An asparagine in a short loop, between a strand and a helix, marked the site that an antibody Fv was modelled to occupy on a PqqD family protein from Candidatus Gottesmanbacteria. All structures and outcomes here were predicted rather than measured, and real binding may differ.

Target: MGWAHHISRGKVMKKITVNKGFVSRKLGKKTMIFDGEKSLLITLNETASEIFKRLLKGEGKEEITLFLKSEYGLNNDTAKRDVDDFLKVLAKENIISIGNKADHG

Starting design: VH: QVQLVQSGAEVKKPGSSVKVSCKASGGIFSLSAISWVRQAPGQGLEWMGGIILMFDTTNYAQKFQGRVTITADESTSTAYMELSSLRSEDTAVYYCARGLVLSKPFALAVWGQGTTVTVSS VL: QSVLTQPPSVSEAPRQRVTISCSGSSSKFESLYVNWYQQLPGKAPKLLIYYNNQRPSGVSDRFSGSKSGTSASLAISGLQSEDEADYYCAAEDDSVNLAVFGGGTQLTVL

Computed backbone of the complex, before any changes:
């Protein structure tokens, strides 16, 4: 009754993690990401690099959305949509994984 | 709402270059994808190339490879298209357009108003 | 490079249905996504259909897209005079991030 009741019936917050197979390095204002398994180099621009840095620090969608709203003067729906889309792109490229909170240890 | 506002009309001589700007507002420019499309008078649409800003990646149609350069400035939310070695057949309206999906410069959902470039001797 | 072939013009009466075809010149067309654009006289193009058959928010369900084999089609039902425009198909190759437009089709509503 206690813990599960307070979590509101099995709703699990998604966790965003950077996958282990990548090595990243900041180069100026940009980020270089190396996938050694695919011999792949991905460059992130200044804004994407800042978002990626915040993800590495454990910031979630809410914090990143607030950052982008202030940077671009956006309404909440626009910022949330663009953050969601950006995370989906990173997941499609296998740079990040989106999983259940219960999965991190 | 995302909006794209382009620079004004240009008149150029053959052999010169033109650089058209495309300023974005109302969205997160630095995460978007932008295409450049031109239309000669009375002719159809022609895709020239695109940029995926988040990955700093550009792709050009083979016809324009070597003559077109697409760049962007995150600090001013502005994309640029530069076309060199201009000829009279480069006379056209040049559009910038934003992709519906951030990682792809296709499904062009938002268009600039167009920039007329006239190349004449 | 792929070439997309569209009829130069089509016409149909008000309230009827018209179909505009878009044919690819190579078998690679089968693996490409097709988008459709409407261009009113003097205006920038407007996205009508993306990813073969998806409609963006705000586009009437009178517009529909389909793709089969080396051909794609835009269908417009319940034709109205404001549908008079040029219509372009475009194919996109996500694997190399390239696109090409068809030659365009002028629609007249008689």
């Amino acid at each position: 009754m206690g813990w599960a009741h307070h979590i509101s019936r099995g709703k699990v917050m998604k966790k965003i993690t950077v996958n282990k197979g990548f090595v990243s390095r900041k180069l100026g204002k940009k980020t270089m990401i190396f996938d050694g398994e695919k011999s792949l180099l991905i460059t992130l621009n200044e804004t994407a690099s800042e978002i990626f840095k915040r993800l590495l620090k454990g910031e979630g969608k809410e914090e990143i959305t607030l950052f982008l709203k202030s940077e671009y003067g956006l309404n909440n729906d626009t910022a949330k949509r663009d953050v969601d889309d950006f995370l989906k792109v990173l997941a499609k490229e296998n740079i990040i994984s989106i999983g259940n909170k219960a999965d991190h240890g | 709402q995302v909006q794209l506002v382009q620079s004004g009309a240009e008149v150029k001589k053959p052999g010169s270059s033109v650089k058209v700007s495309c300023k974005a507002s109302g969205g997160i420019f630095s995460l978007s994808a932008i295409s450049w499309v031109r239309q000669a008078p009375g002719q159809g649409l022609e895709w020239m190339g695109g940029i995926i800003l988040m990955f700093d990646t550009t792709n050009y149609a083979q016809k324009f490879q070597g003559r077109v350069t697409i760049t962007a400035d995150e600090s001013t939310s502005t994309a640029y298209m530069e076309l060199s070695s201009l000829r009279s057949e480069d006379t056209a309206v040049y559009y910038c357009a934003r992709g519906l999906v951030l990682s792809k410069p296709f499904a062009l959902a938002v268009w600039g108003q167009g920039t007329t470039v006239t190349v004449s001797s | 490079q792929s070439v997309l072939t569209q009829p130069p013009s089509v016409s149909e009466a008000p309230r009827q249905r018209v179909t505009i075809s878009c044919s690819g010149s190579s078998s690679k067309f089968e693996s490409l996504y097709v988008n459709w654009y409407q261009q009113l006289p003097g205006k920038a193009p407007k996205l009508l259909i993306y990813y073969n058959n998806q409609r963006p928010s705000g586009v009437s369900d009178r517009f529909s897209g389909s793709k089969s084999g080396t051909s794609a089609s835009l269908a417009i039902s319940g034709l109205q005079s404001e549908d008079e425009a040029d219509y372009y198909c475009a194919a996109e190759d996500d694997s190399v991030n390239l696109a090409v437009f068809g030659g365009g089709t002028q629609l007249t509503v008689l």

Binder residues are marked HC (heavy chain) or LC (light chain), and unmarked residues belong to the target. Numbering is sequential along each chain.

## Mutant 1

HC G26R + S30T replaced a glycine that grazed Leu74 and Thr78 and a serine hydrogen-bonded to Asn45, Thr47 and Tyr72. The mutant ranked lower than the starting design. The arginine found no steady partner, while the threonine lost the Tyr72 bond and the packing against Thr47, perhaps because its extra methyl group disturbed the loop.

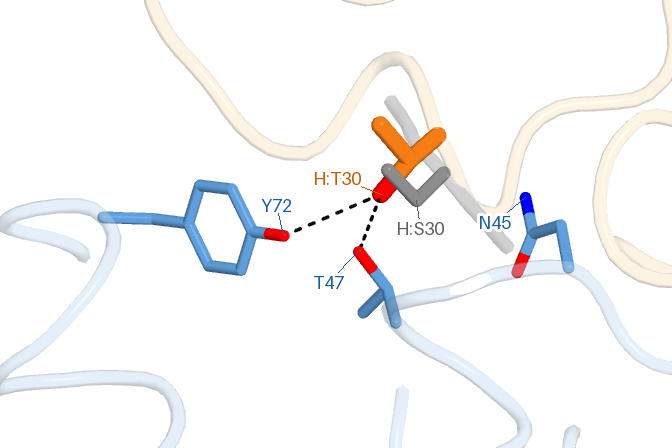
HC S30T is shown with Asn45, Thr47 and Tyr72, with the old side chain gray, the new one orange and target residues blue. The close-ups each come from a single predicted structure, whose polar contacts are dashed; some don't hold up in repeat predictions, and the text doesn't count them.

## Mutant 2

HC G27M + I28N altered a lightly engaged glycine and an isoleucine resting against Leu68, Tyr72, Leu74 and Asp82. This was a poorer predicted binder than the start. Methionine only skimmed the target, and asparagine lost Leu68 and the backbone hydrogen bond to Asp82, suggesting a looser fit.

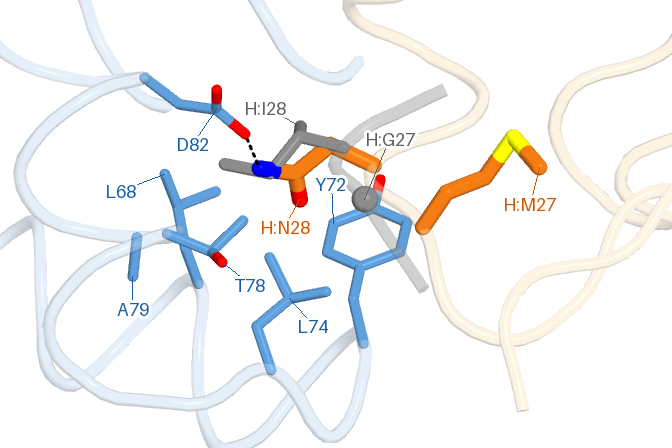
HC G27M + I28N is shown near Leu68, Tyr72, Leu74 and Asp82.

## Mutant 3

HC L102I reshaped a CDR-H3 side chain lying against Asp82 and Asp85. It ranked higher and became the current lead. Isoleucine kept both contacts, and Asp85 gained hydrogen bonds to its backbone and to HC Ser103, although HC Ile28 lost Asp82. Branching nearer the backbone may have positioned CDR-H3 better along the target helix.

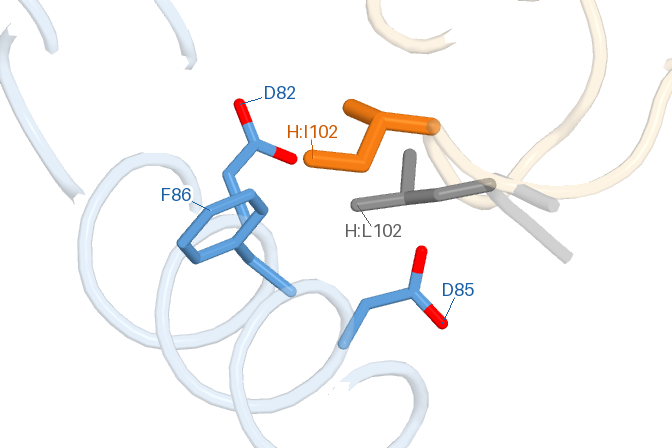
HC L102I is shown beside Asp82, Asp85 and Phe86.

## Mutant 4

HC G27W + L53T replaced a glycine brushing Leu74 and a CDR-H2 leucine whose backbone bonded to Asn45. The pair ranked below the current lead. Both new residues repeated the old contacts, and others were gained nearby, so the contacts did not explain the decline.

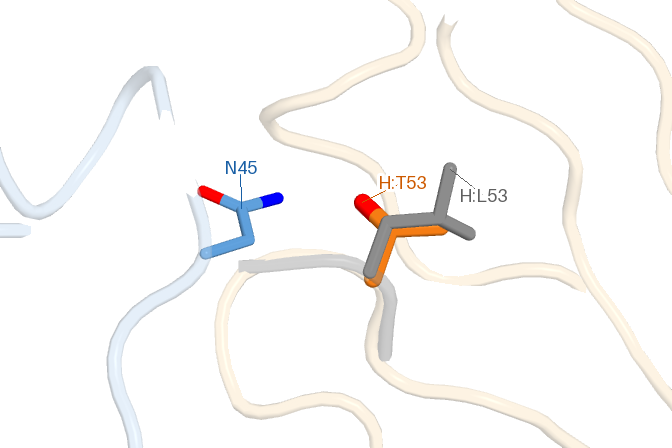
HC L53T is shown beside Asn45.

## Mutant 5

HC I28T + V101S put hydroxyl groups where isoleucine had touched Tyr72 and Leu74 and valine had touched Asp85. The result was a better predicted binder, and both replacements were kept. Threonine retained Tyr72 and hydrogen-bonded to Asp82 through backbone and side chain, while serine bonded to Asp85. Small donors probably suited these carboxylates, though neither replacement was tested alone.

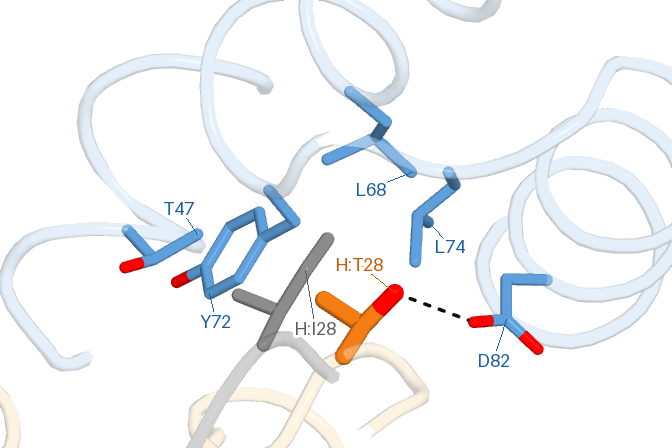
HC I28T is shown with Tyr72, Leu74 and Asp82.

## Mutant 6

HC S30N + I102L changed the serine bonded to Asn45, Thr47 and Tyr72 and the isoleucine against Asp82, Asp85 and Phe86. It ranked lower. Asparagine preserved the serine's contacts, but leucine traded Asp82 and Phe86 for Val89. Side-chain bonds from CDR-H3 to Asp85 gave way to backbone bonds, possibly a less favorable arrangement.

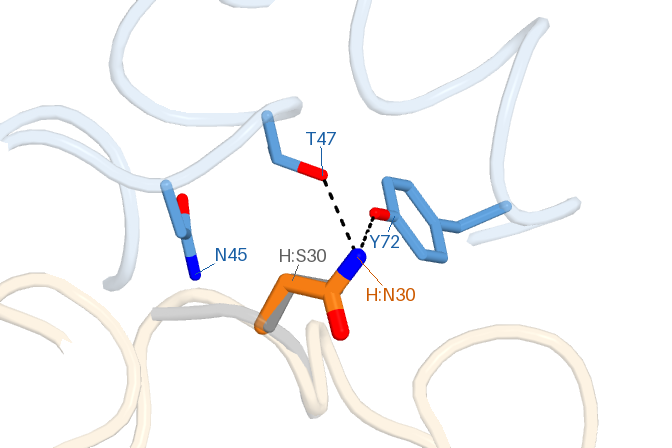
HC S30N is shown with Asn45, Thr47 and Tyr72.

## Mutant 7

HC S30T + S101V replaced the same CDR-H1 serine and the serine bonded to Asp85. Predicted binding was far poorer. Threonine kept the existing contacts, but valine had no stable partner, and HC Leu31 slipped off Ile51. Both replacements may have contributed, since HC S30T had also accompanied an earlier decline.

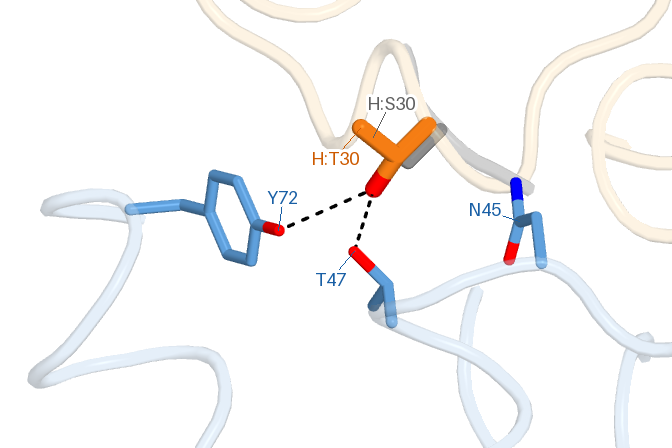
HC S30T is shown among Asn45, Thr47 and Tyr72.

## Mutant 8

In CDR-H2, HC M54Y + D56V replaced a methionine against Phe86 and Val89 and an aspartate salt-bridged to Lys30. This mutant ranked higher and became the current lead. Tyrosine kept the methionine's packing and its backbone bond to Asn45, while valine settled against Lys30, Thr43 and Asn45. The broader packing may have outweighed the lost salt bridge, or the ring may have fitted better.

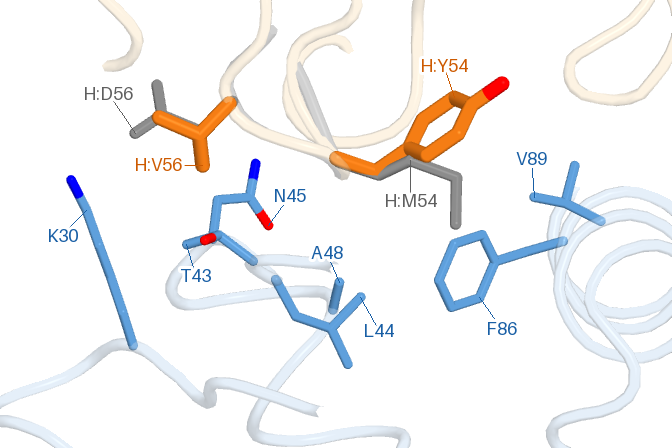
HC M54Y + D56V is shown with Lys30, Thr43, Asn45, Phe86 and Val89.

## Mutant 9

HC L31P + F55L changed a leucine nestled among Thr47, Ala48, Ile51 and Phe86 and a phenylalanine covering Ile42, Leu44, Val89 and Glu93. It ranked far lower. The binder shifted, proline touched only Asp82, and the new leucine scarcely reached its patch. Shrinking both hydrophobic side chains probably undermined the fit, and CDR-H1 also lost bonds to Asn45 and Asp82.

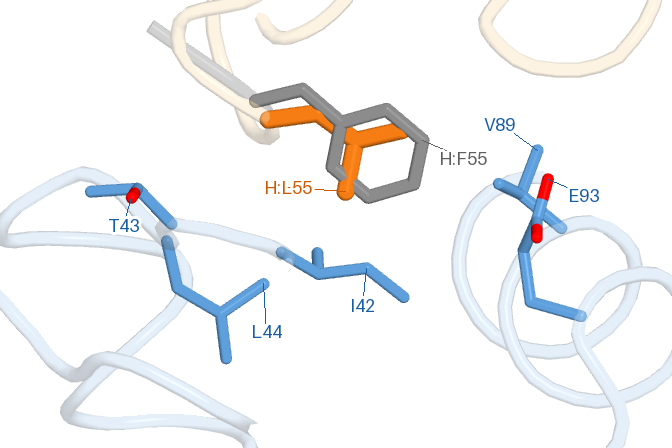
HC F55L is shown with Ile42, Leu44, Val89 and Glu93.

## Mutant 10

HC S101Q lengthened a serine that by then only grazed Asp85. The ranking was essentially unchanged, and serine stayed. Glutamine packed against Asp85 and hydrogen-bonded to it, a gain perhaps offset by the cost of ordering a flexible side chain.

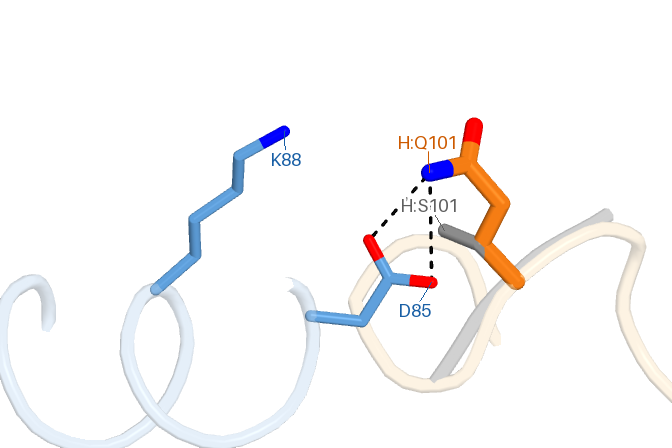
HC S101Q is shown near Asp85 and Lys88.

## Mutant 11

HC G27L + L31F enlarged the glycine near Leu74, Thr78 and Asp82 and the leucine among Thr47, Ala48, Ile51 and Phe86. This gave a poorer predicted binder. The new leucine made no lasting contact. Phenylalanine additionally reached Leu68 and Asp82, but HC Thr28 lost its backbone bond and HC Tyr54 lost Val89, suggesting that added bulk displaced neighbors.

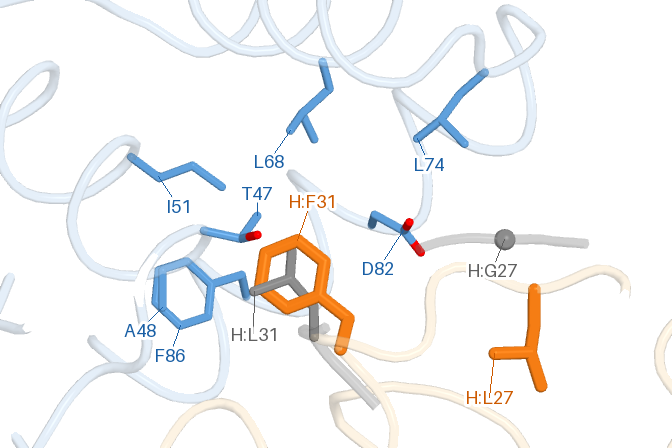
HC G27L + L31F is shown with Ile51, Leu68, Leu74, Asp82 and Phe86.

## Mutant 12

HC L31K + LC D94G put a charge in place of that same leucine and removed an aspartate paired with Lys92. The mutant was a far poorer predicted binder. Lysine abandoned the pocket for a salt bridge with Asp82, which lost its bonds to HC Thr28, and glycine made no steady contact. The new ion pair apparently could not repay these losses.

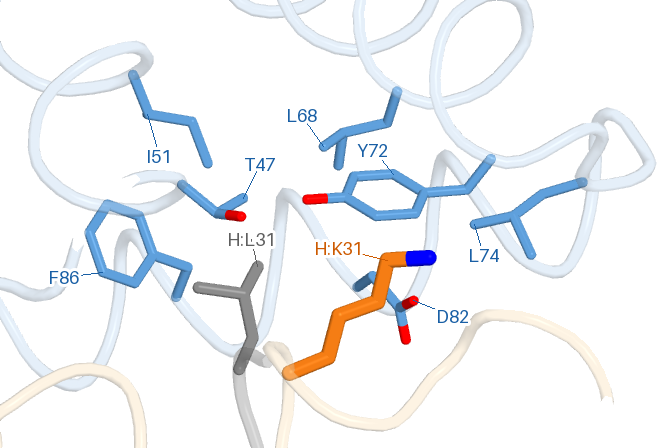
HC L31K is shown with Thr47, Ile51, Asp82 and Phe86.

## Mutant 13

HC F55Y + S103M altered the ring over Ile42, Leu44, Val89 and Glu93 and a serine against Asp85 and Lys88. It ranked lower. Those contacts survived and methionine added Val89, while HC Ile102 lost Phe86. The contacts offered no clear cause, though a hydroxyl group may have suited the largely nonpolar patch poorly.

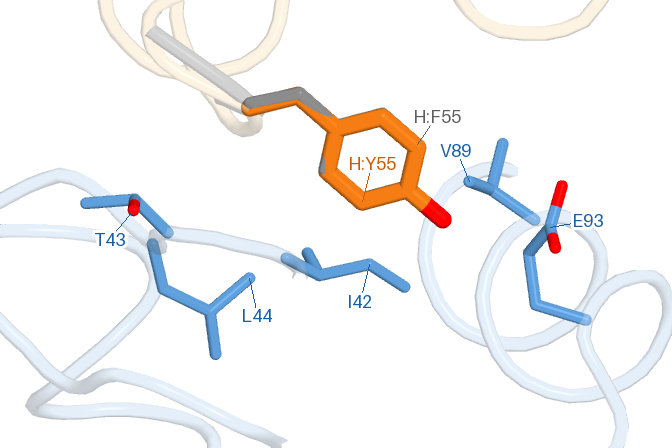
HC F55Y is shown with Ile42, Leu44, Val89 and Glu93.

## Mutant 14

HC S101K + S103K replaced both serines near Asp85, the second of which also touched Lys88. It ranked about level with the current lead and was not kept. Neither lysine formed a salt bridge, and HC Lys103 lay close to Lys88, so repulsion may have cancelled any attraction to Asp85.

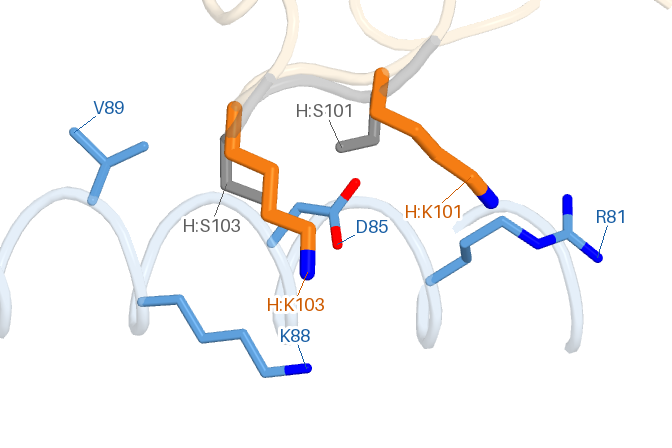
HC S101K + S103K is shown near Arg81, Asp85 and Lys88.

## Mutant 15

HC T28W + L31D replaced the threonine bonded to Asp82 and the leucine in the pocket by Ile51 and Phe86. The ranking fell steeply. Tryptophan merely brushed Asn45, and aspartate held no steady contact. A bulky ring and a charge facing a nonpolar pocket probably unseated CDR-H1.

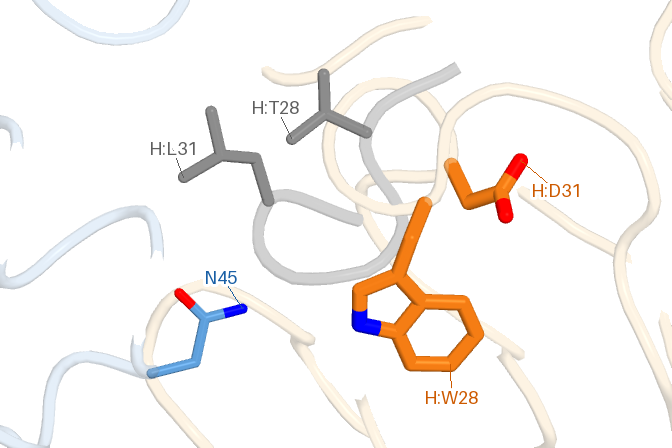
HC T28W + L31D is shown near Asn45, with the old binder laid onto the new pose.

## Mutant 16

HC Y54L + I102E changed the tyrosine against Phe86 and Val89 and the isoleucine against Asp82, Asp85 and Phe86. The outcome was a poorer predicted binder. Leucine kept the backbone bond to Asn45 but lost Val89, while glutamate lost Phe86 and sat beside both aspartates, where it was probably repelled.

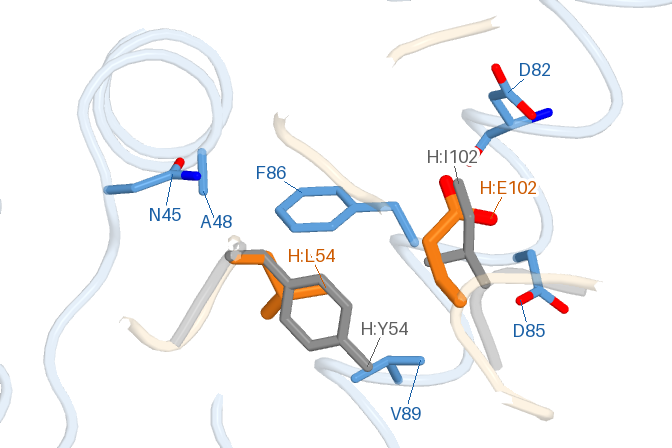
HC Y54L + I102E is shown with Asn45, Asp82, Asp85, Phe86 and Val89.

## What the predictions favored

The best design was mutant 8, which carried HC I28T + M54Y + D56V + V101S + L102I. It ranked far higher than the start, and its interface was predicted with confidence.

Final design: VH: QVQLVQSGAEVKKPGSSVKVSCKASGGTFSLSAISWVRQAPGQGLEWMGGIILYFVTTNYAQKFQGRVTITADESTSTAYMELSSLRSEDTAVYYCARGLSISKPFALAVWGQGTTVTVSS VL: QSVLTQPPSVSEAPRQRVTISCSGSSSKFESLYVNWYQQLPGKAPKLLIYYNNQRPSGVSDRFSGSKSGTSASLAISGLQSEDEADYYCAAEDDSVNLAVFGGGTQLTVL

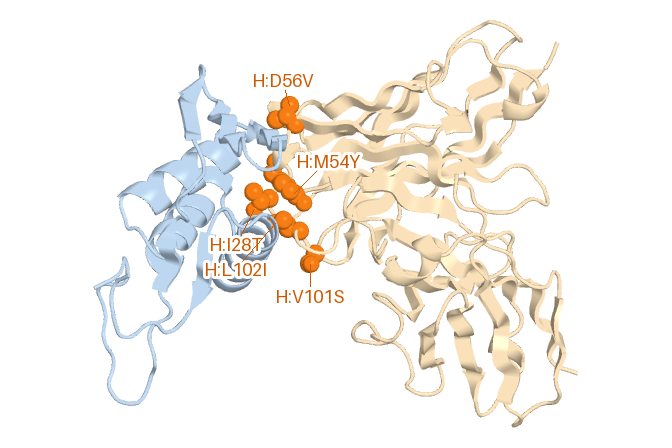
The final complex is shown with the target pale blue, the binder pale orange and side chains that differ from the start as orange spheres.

The predictions favored hydrophobic packing arranged around backbone hydrogen bonds from HC Ser30, HC Leu53 and HC Tyr54 to Asn45. HC Leu31 supplied a medium-sized aliphatic group for the pocket by Ala48, Ile51 and Phe86, and HC Phe55 laid a nonpolar ring over Ile42, Leu44 and Val89. HC Tyr54 and HC Val56 extended this packing. Along the helix bearing Asp82 and Asp85, the preferred design combined a small donor at HC 28, isoleucine at HC 102 and a polar residue at HC 101, where size mattered little. LC Asp94 added a salt bridge to Lys92.

The predictions disfavored mutants with charge, proline or a ring at HC 31, bulk in place of HC Gly27 or HC Ser30, leucine or tyrosine at HC 55, or an acid at HC 102. Most of these preferences were inferred from paired replacements, and only the benefit of HC L102I was isolated.